Researcher: The target is bacillithiol system protein YtxJ, from Bacillales: MAQWRELTSLQDWKEVLEQSGDRPVLVFKHSTQCPVSAKAWEESQAYTNGEPRQDVSYVWVKVIEHRDVSNQIAQDLDVRHQSPQAILIKNGQQVWNTSHWHIKQEVLKDVLEQQ

The starting nanobody, numbered sequentially along its chain, is: QVQLVETGGGLVQPGGSLRLSCTASGYTISDYPMNWVRQAPGKGLEWLSGIEAGGDKTYYVDSVKGRFTISRDNAKNTLYLQMNSLQPDDTAVYFCARFPGPDDPDPDNLYWGQGTQVTVSS

In silico complex, binder last:
């Protein structure tokens, strides 16, 4: 199992981005009002509740409630905002992203096993 | 102005079938990934199915796989949901929806029609 850390401030995001040089970070952008996002979040939790990679940091953000953080993530990574969205980060840079219905536990497993 | 209009809802017995239609005006539905979503009485929104922009690849929530089929007729600018083997738990308002584009004011939610009521009751 692995735990998801919620990002609620720009400082939380800055810390995670800086620490991405030591270990990969998987970011999940969640819209609390979107049913597609709710399904993608369920899939992401199914991955971390199974046998997730333990040397990855799992973080998430509520894109409506913390829009400043969500916008800063898009700016810092140069990734067009979508919700739901999953972004894999290494050394301060995104190396993979996907969105919407493509965020499935088997997809997360496959991409993380290839890193 | 962009508009989505759902039709085809109604009252049906358990085990019955309905076909929902969703006609778009103001844009071309094949340019957008399209969705069906429902809201049962007293419950939140539930995503059911999606279809890719420009293609026919489709996605379903497990509870409707094998019973529901999403499809699109580009010539009529219309999205469909064929619903078979309906159960009382399928009673809901059904909405078609598209994802926001770059010019839409809310980037974090779907854009949907007014909905059509489906009631499954003996």
């Amino acid at each position: 199992m692995a735990q998801w850390r919620e990002l609620t401030s720009l400082q939380d995001w800055k810390e995670v981005l800086e620490q991405s040089g030591d270990r990969p970070v998987l970011v999940f952008k969640h819209s609390t009002q979107c049913p597609v996002s709710a399904k993608a979040w369920e899939e992401s939790q199914a991955y971390t509740n199974g046998e997730p990679r333990q040397d990855v940091s799992y973080v998430w953000v509520k894109v409506i409630e913390h829009r400043d953080v969500s916008n800063q993530i898009a700016q810092d990574l140069d990734v067009r905002h979508q919700s739901p969205q999953a972004i894999l980060i290494k050394n301060g840079q995104q190396v993979w992203n996907t969105s919407h219905w493509h965020i499935k536990q088997e997809v997360l497993k496959d991409v993380l096993e290839q890193q | 102005q962009v508009q989505l209009v759902e039709t085809g809802g109604g009252l049906v017995q358990p085990g019955g079938s309905l076909r929902l239609s969703c006609t778009a005006s103001g844009y071309t539905i094949s340019d957008y990934p399209m969705n069906w979503v429902r809201q049962a009485p007293g419950k939140g929104l539930e995503w059911l199915s999606g279809i890719e922009a420009g293609g026919d690849k489709t996605y379903y929530v497990d509870s409707v796989k094998g019973r529901f089929t999403i499809s699109r007729d580009n010539a009529k600018n219309t999205l469909y949901l064929q619903m078979n083997s309906l159960q009382p738990d399928d009673t809901a308002v059904y909405f078609c929806a598209r994802f926001p584009g770059p010019d839409d004011p809310d980037p974090d939610n779907l854009y949907w029609g007014q909905g059509t009521q489906v009631t499954v009751s003996s």

Modeller: All structures and binding outcomes here are computed predictions, not measurements.

Researcher: What does E52->Y do in the binder's CDR2?

Modeller: It is predicted to bind far worse than the start. E52 lies against target W101 and hydrogen-bonds to target H102. The tyrosine variant cannot be placed reliably on the target, so its contacts offer no explanation.

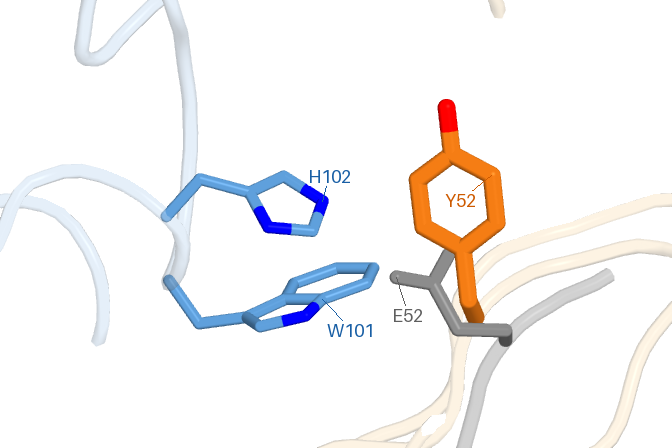
E52->Y beside target W101 and H102, with the old side chain gray, the new one orange and target residues blue. These views use one predicted model apiece and draw its polar contacts as dashes; the discussion ignores those that don't recur across predictions.

Researcher: What about Y59->S in CDR2 with P107->T in CDR3?

Modeller: That ranks worse than the start. Y59 touches target W101 and H102, whereas the short serine reaches only W101. Position 107 just grazes the target either way. Lost aromatic surface may be the cost, but the edits are not separated.

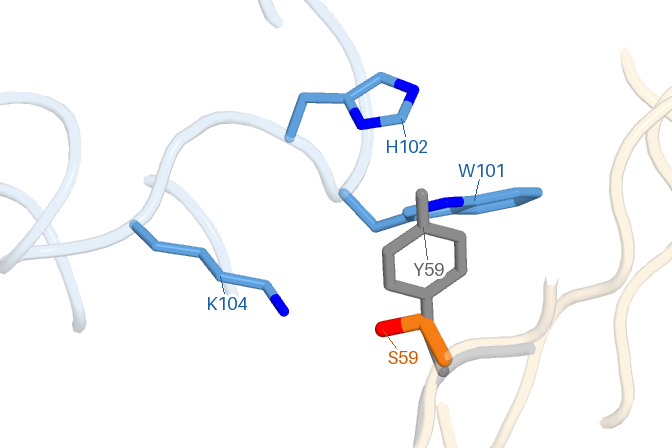
Y59->S with target W101, H102 and K104.

Researcher: And P33->L in CDR1?

Modeller: The modelled interaction gets stronger, making this the running best. Proline contacts only target W101, while leucine also reaches H100, plausibly because a longer nonpolar side chain can span both rings. Elsewhere, binder D106 gains a salt bridge to target R67 and binder N109 a hydrogen bond to target Q33, though binder D108 loses its bond to target S83.

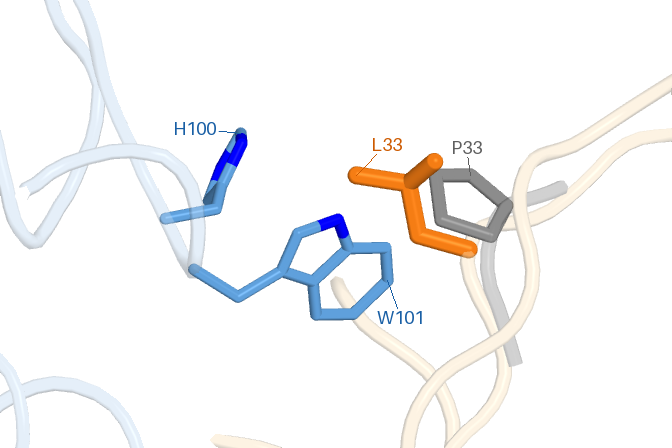
P33->L with target H100 and W101.

Researcher: With L33 kept, how do F99->L and D106->T fare in CDR3?

Modeller: They underperform by a wide margin in silico. Leucine keeps phenylalanine's contacts with target H100 and W101 but loses V36, and neutral threonine gives up the salt bridge to target R67. Either loss could matter.

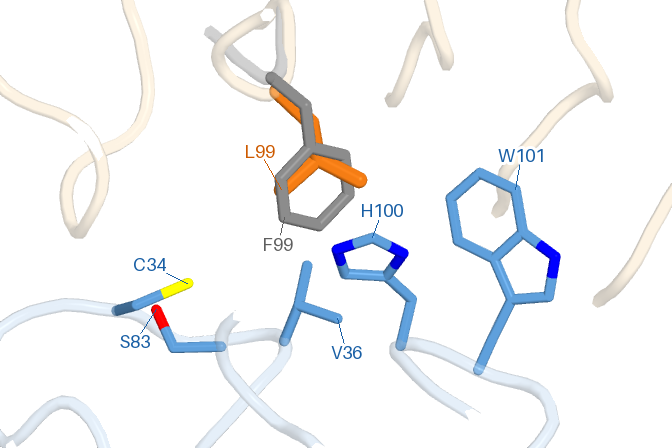
F99->L among target C34, V36, S83, H100 and W101.

Researcher: What does E52->Y do in the L33 background?

Modeller: It ranks far below the running best. Tyrosine preserves glutamate's hydrogen bond to target H102 and adds packing against W101 and H102. Those contacts don't explain the drop, although the added bulk or missing charge might.

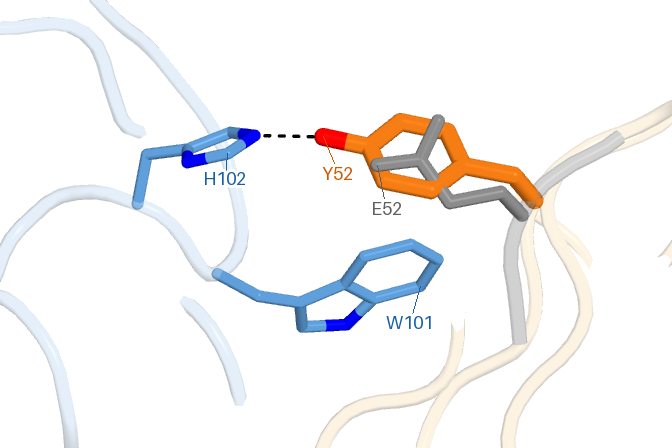
E52->Y next to target W101 and H102.

Researcher: Suppose CDR2 takes E52->L and Y59->A together.

Modeller: Predicted binding is much worse. Leucine trades the hydrogen bond to target H102 for contact with W101, and alanine keeps only W101, so neither holds H102. Hydrogen bonds from CDR3 to target S31 and Q33 also disappear, leaving several possible causes.

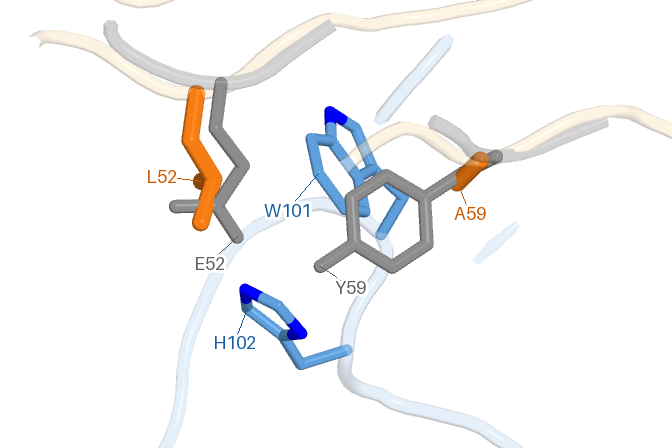
E52->L and Y59->A with target W101 and H102.

Researcher: How about G50->Y, also in CDR2?

Modeller: This variant ranks far worse. Glycine only brushes target W101, and with tyrosine no dependable bound arrangement emerges. There may be no room for a large ring here, but that is an inference.

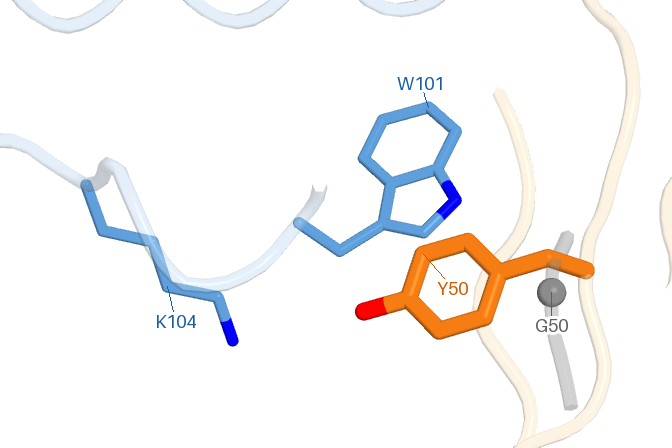
G50->Y near target W101 and K104.

Researcher: What does F99->A do in CDR3?

Modeller: It is predicted to bind far worse than the running best. Phenylalanine rests against target V36, H100 and W101, whereas alanine keeps no consistent contact, probably because its lone methyl group cannot reach that patch. Binder D106 also loses its salt bridge to target R67, although binder D108 regains its hydrogen bond to target S83.

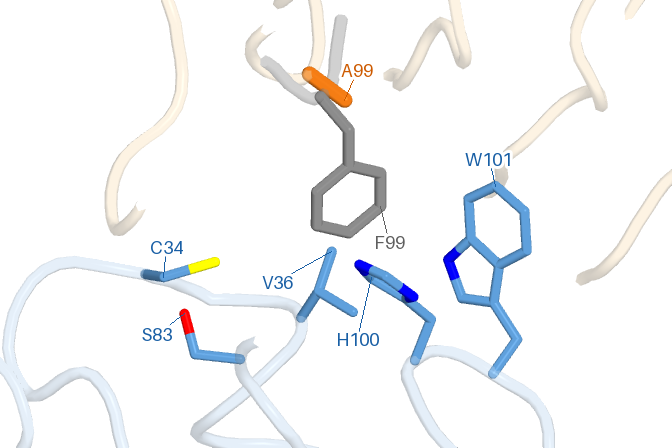
F99->A among target C34, V36, S83, H100 and W101.

Researcher: What follows from P107->I in CDR3?

Modeller: The modelled interaction gets much weaker. Proline lightly touches target H81 and S83, while isoleucine makes no lasting contact. So small a loss hardly accounts for the result. Proline restricts the backbone, so it may help position its binder neighbours D106 and D108.

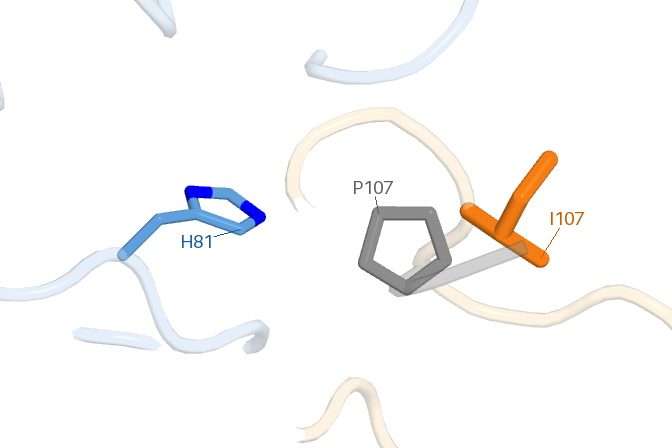
P107->I beside target H81.

Researcher: And L33->F in CDR1 with Y59->I in CDR2?

Modeller: The pair is predicted to bind far worse. Both positions still meet target W101, but phenylalanine loses target H100 and isoleucine loses target H102. Binder D106 also loses its salt bridge to target R67. Hydrophobic character alone seems insufficient, and shape probably matters too.

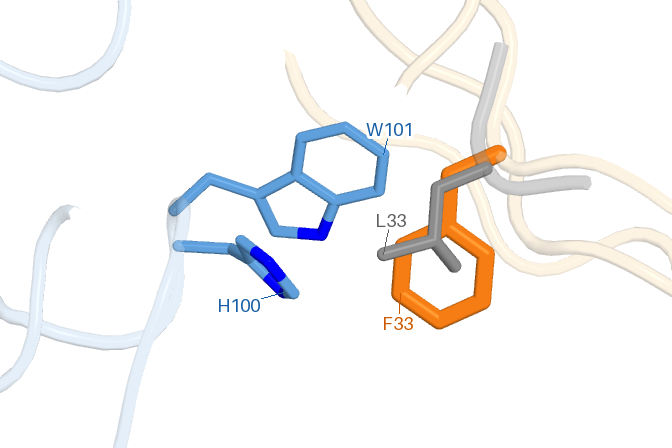
L33->F with target H100 and W101.

Researcher: What happens with M34->S in CDR1?

Modeller: It outperforms the running best in silico, so S34 is carried forward with L33. Methionine and serine both merely skim target W101, which suggests an indirect effect. Binder E52 gains a hydrogen bond to target W101, and binder F99 and D108 gain packing against target C34 and H81, respectively. Meanwhile, hydrogen bonds to target S31 and Q33 go, as does binder L110's contact with target P35. The smaller residue may let the loops settle differently.

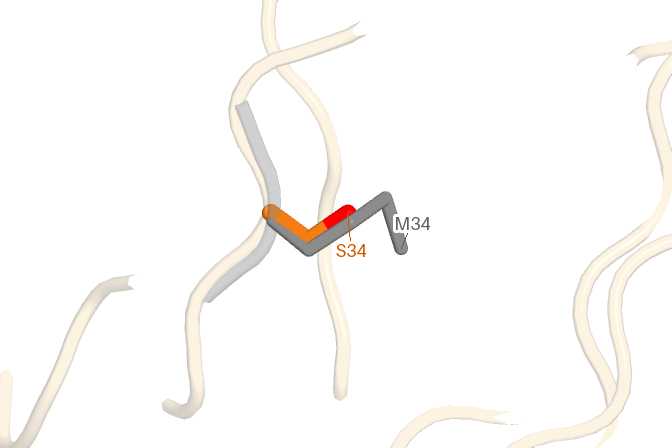
M34->S, with no target residue close enough to be drawn.

Researcher: From there, what do P100->A and P102->E do in CDR3?

Modeller: They rank worse. Binder position 100 has no stable contact before or after. Glutamate turns a glancing touch on target R80 into a salt bridge, but binder E52 loses its hydrogen bond to target W101. Removing two prolines may loosen the loop at a cost the new charge pair cannot repay.

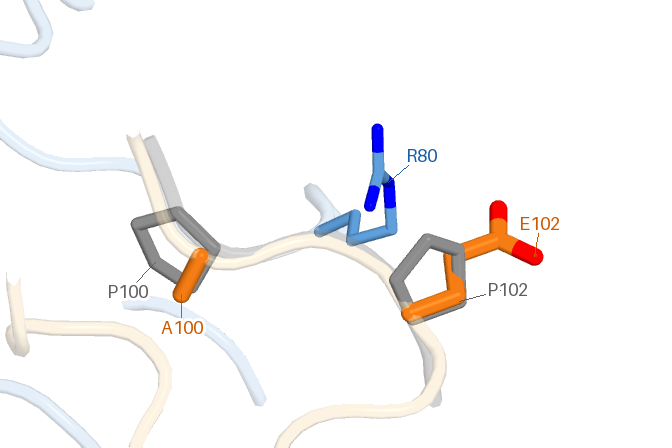
P100->A and P102->E with target R80.

Researcher: How do N35->V in CDR1 and F99->L in CDR3 fare?

Modeller: This variant is predicted to bind better and becomes the running best. Asparagine hardly reaches target V36 and W101, whereas valine rests against W101. Leucine retains target V36 and H100 but gives up C34 and W101, and binder E52 loses its hydrogen bonds to target W101 and H102. Nonpolar valine may take over covering the tryptophan, though neither edit can be credited alone.

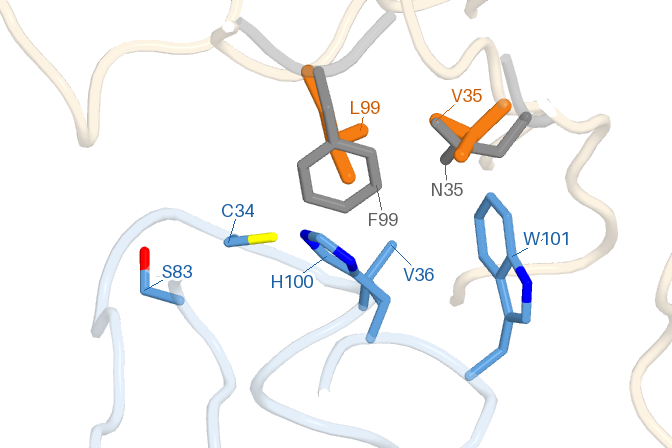
N35->V and F99->L among target C34, V36, S83, H100 and W101.

Researcher: With those kept, what about S34->D in CDR1 and L99->S in CDR3?

Modeller: They underperform heavily in silico. Binder S34 only borders target W101 and binder L99 sits against target V36 and H100, but the variant yields no trustworthy complex to compare. Losing nonpolar bulk could hurt, as could a charge at a position that usually faces into the nanobody's core.

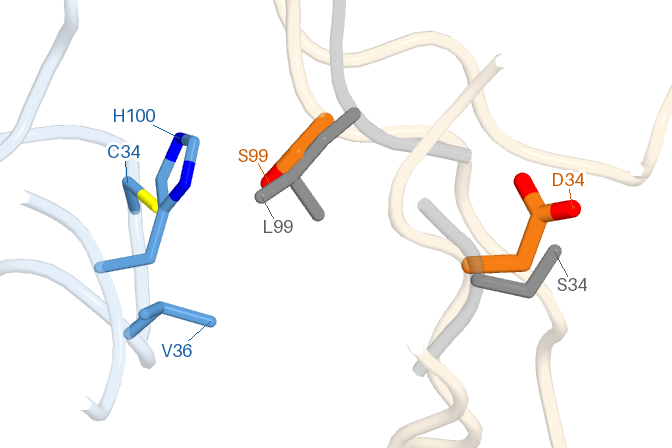
S34->D and L99->S with target C34, V36 and H100.

Researcher: And S34->F on its own?

Modeller: The modelled interaction gets weaker. Like serine, phenylalanine scarcely meets target W101. However, binder V35 loses target W101 and binder L99 loses target V36, even as binder E52 regains contact with target W101 and its hydrogen bond to H102. Bulk here may displace nearby side chains, consistent with serine also outranking methionine.

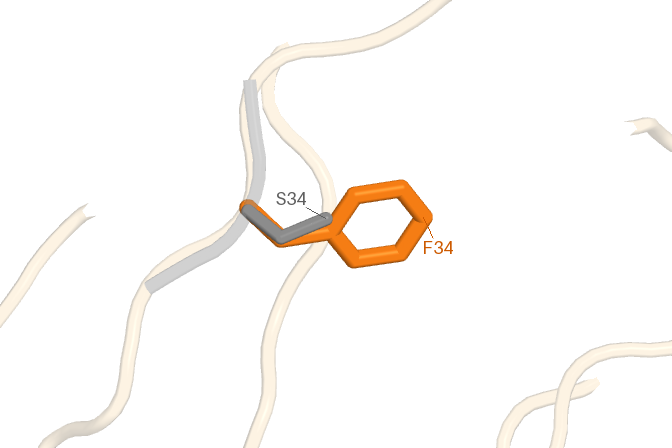
S34->F, with no target residue near enough to be shown.

Researcher: What of Y59->F in CDR2 with D106->G in CDR3?

Modeller: That ranks far worse. Phenylalanine keeps tyrosine's contacts with target W101 and H102, but glycine cannot form the salt bridge to target R67. A new bridge from binder D103 to target R80 and a hydrogen bond from binder E52 to target H102 do not compensate. Losing D106 looks the likelier cause, though the missing hydroxyl could contribute.

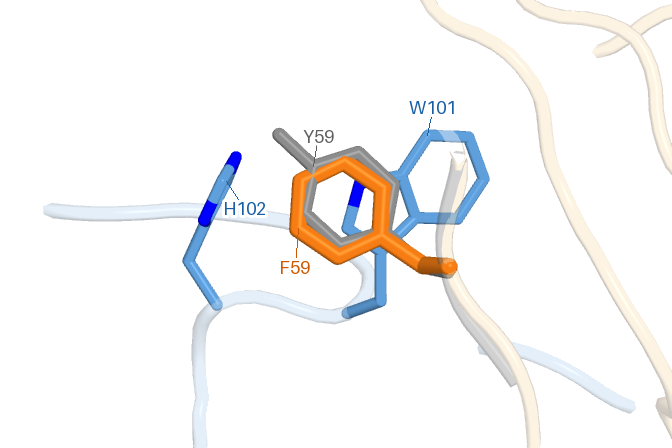
Y59->F beside target W101 and H102.

Researcher: Which design is best overall?

Modeller: The one carrying P33->L, M34->S, N35->V and F99->L. It is predicted to bind far better than the start, with a confidently modelled interface: QVQLVETGGGLVQPGGSLRLSCTASGYTISDYLSVWVRQAPGKGLEWLSGIEAGGDKTYYVDSVKGRFTISRDNAKNTLYLQMNSLQPDDTAVYFCARLPGPDDPDPDNLYWGQGTQVTVSS

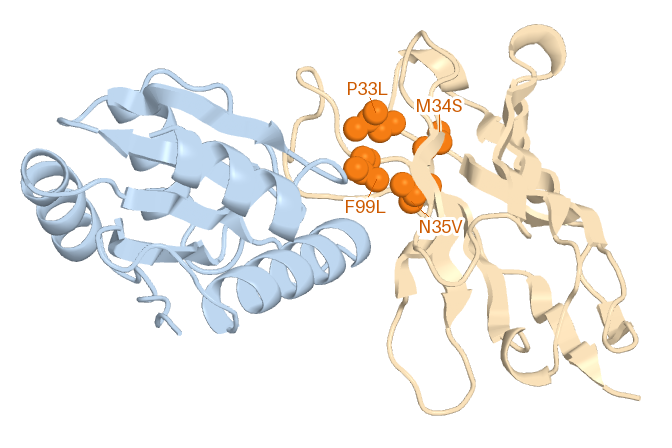
The whole final complex, with the target pale blue, the binder pale orange and side chains that differ from the start as orange spheres.

Researcher: What does this target want from a binder?

Modeller: The predictions favor nonpolar and aromatic cover for target H100, W101 and H102, supplied by binder L33, V35, L99 and Y59. Framework V37, L45, W47 and W112 surround target P35, while binder L110 meets target C34. The predictions also favor acidic side chains at binder 106 and 108 facing target R67, with proline between them and D108 hydrogen-bonding to target H81 and S83. Binder position 34 does best with a small, neutral serine.

They disfavor tyrosine at binder 50 or 52, bulk at 34 and a very small side chain at 99. Every variant that loses D106's salt bridge or replaces Y59 also ranks lower, although other changes accompany those losses. An added contact alone is no guarantee of better predicted binding.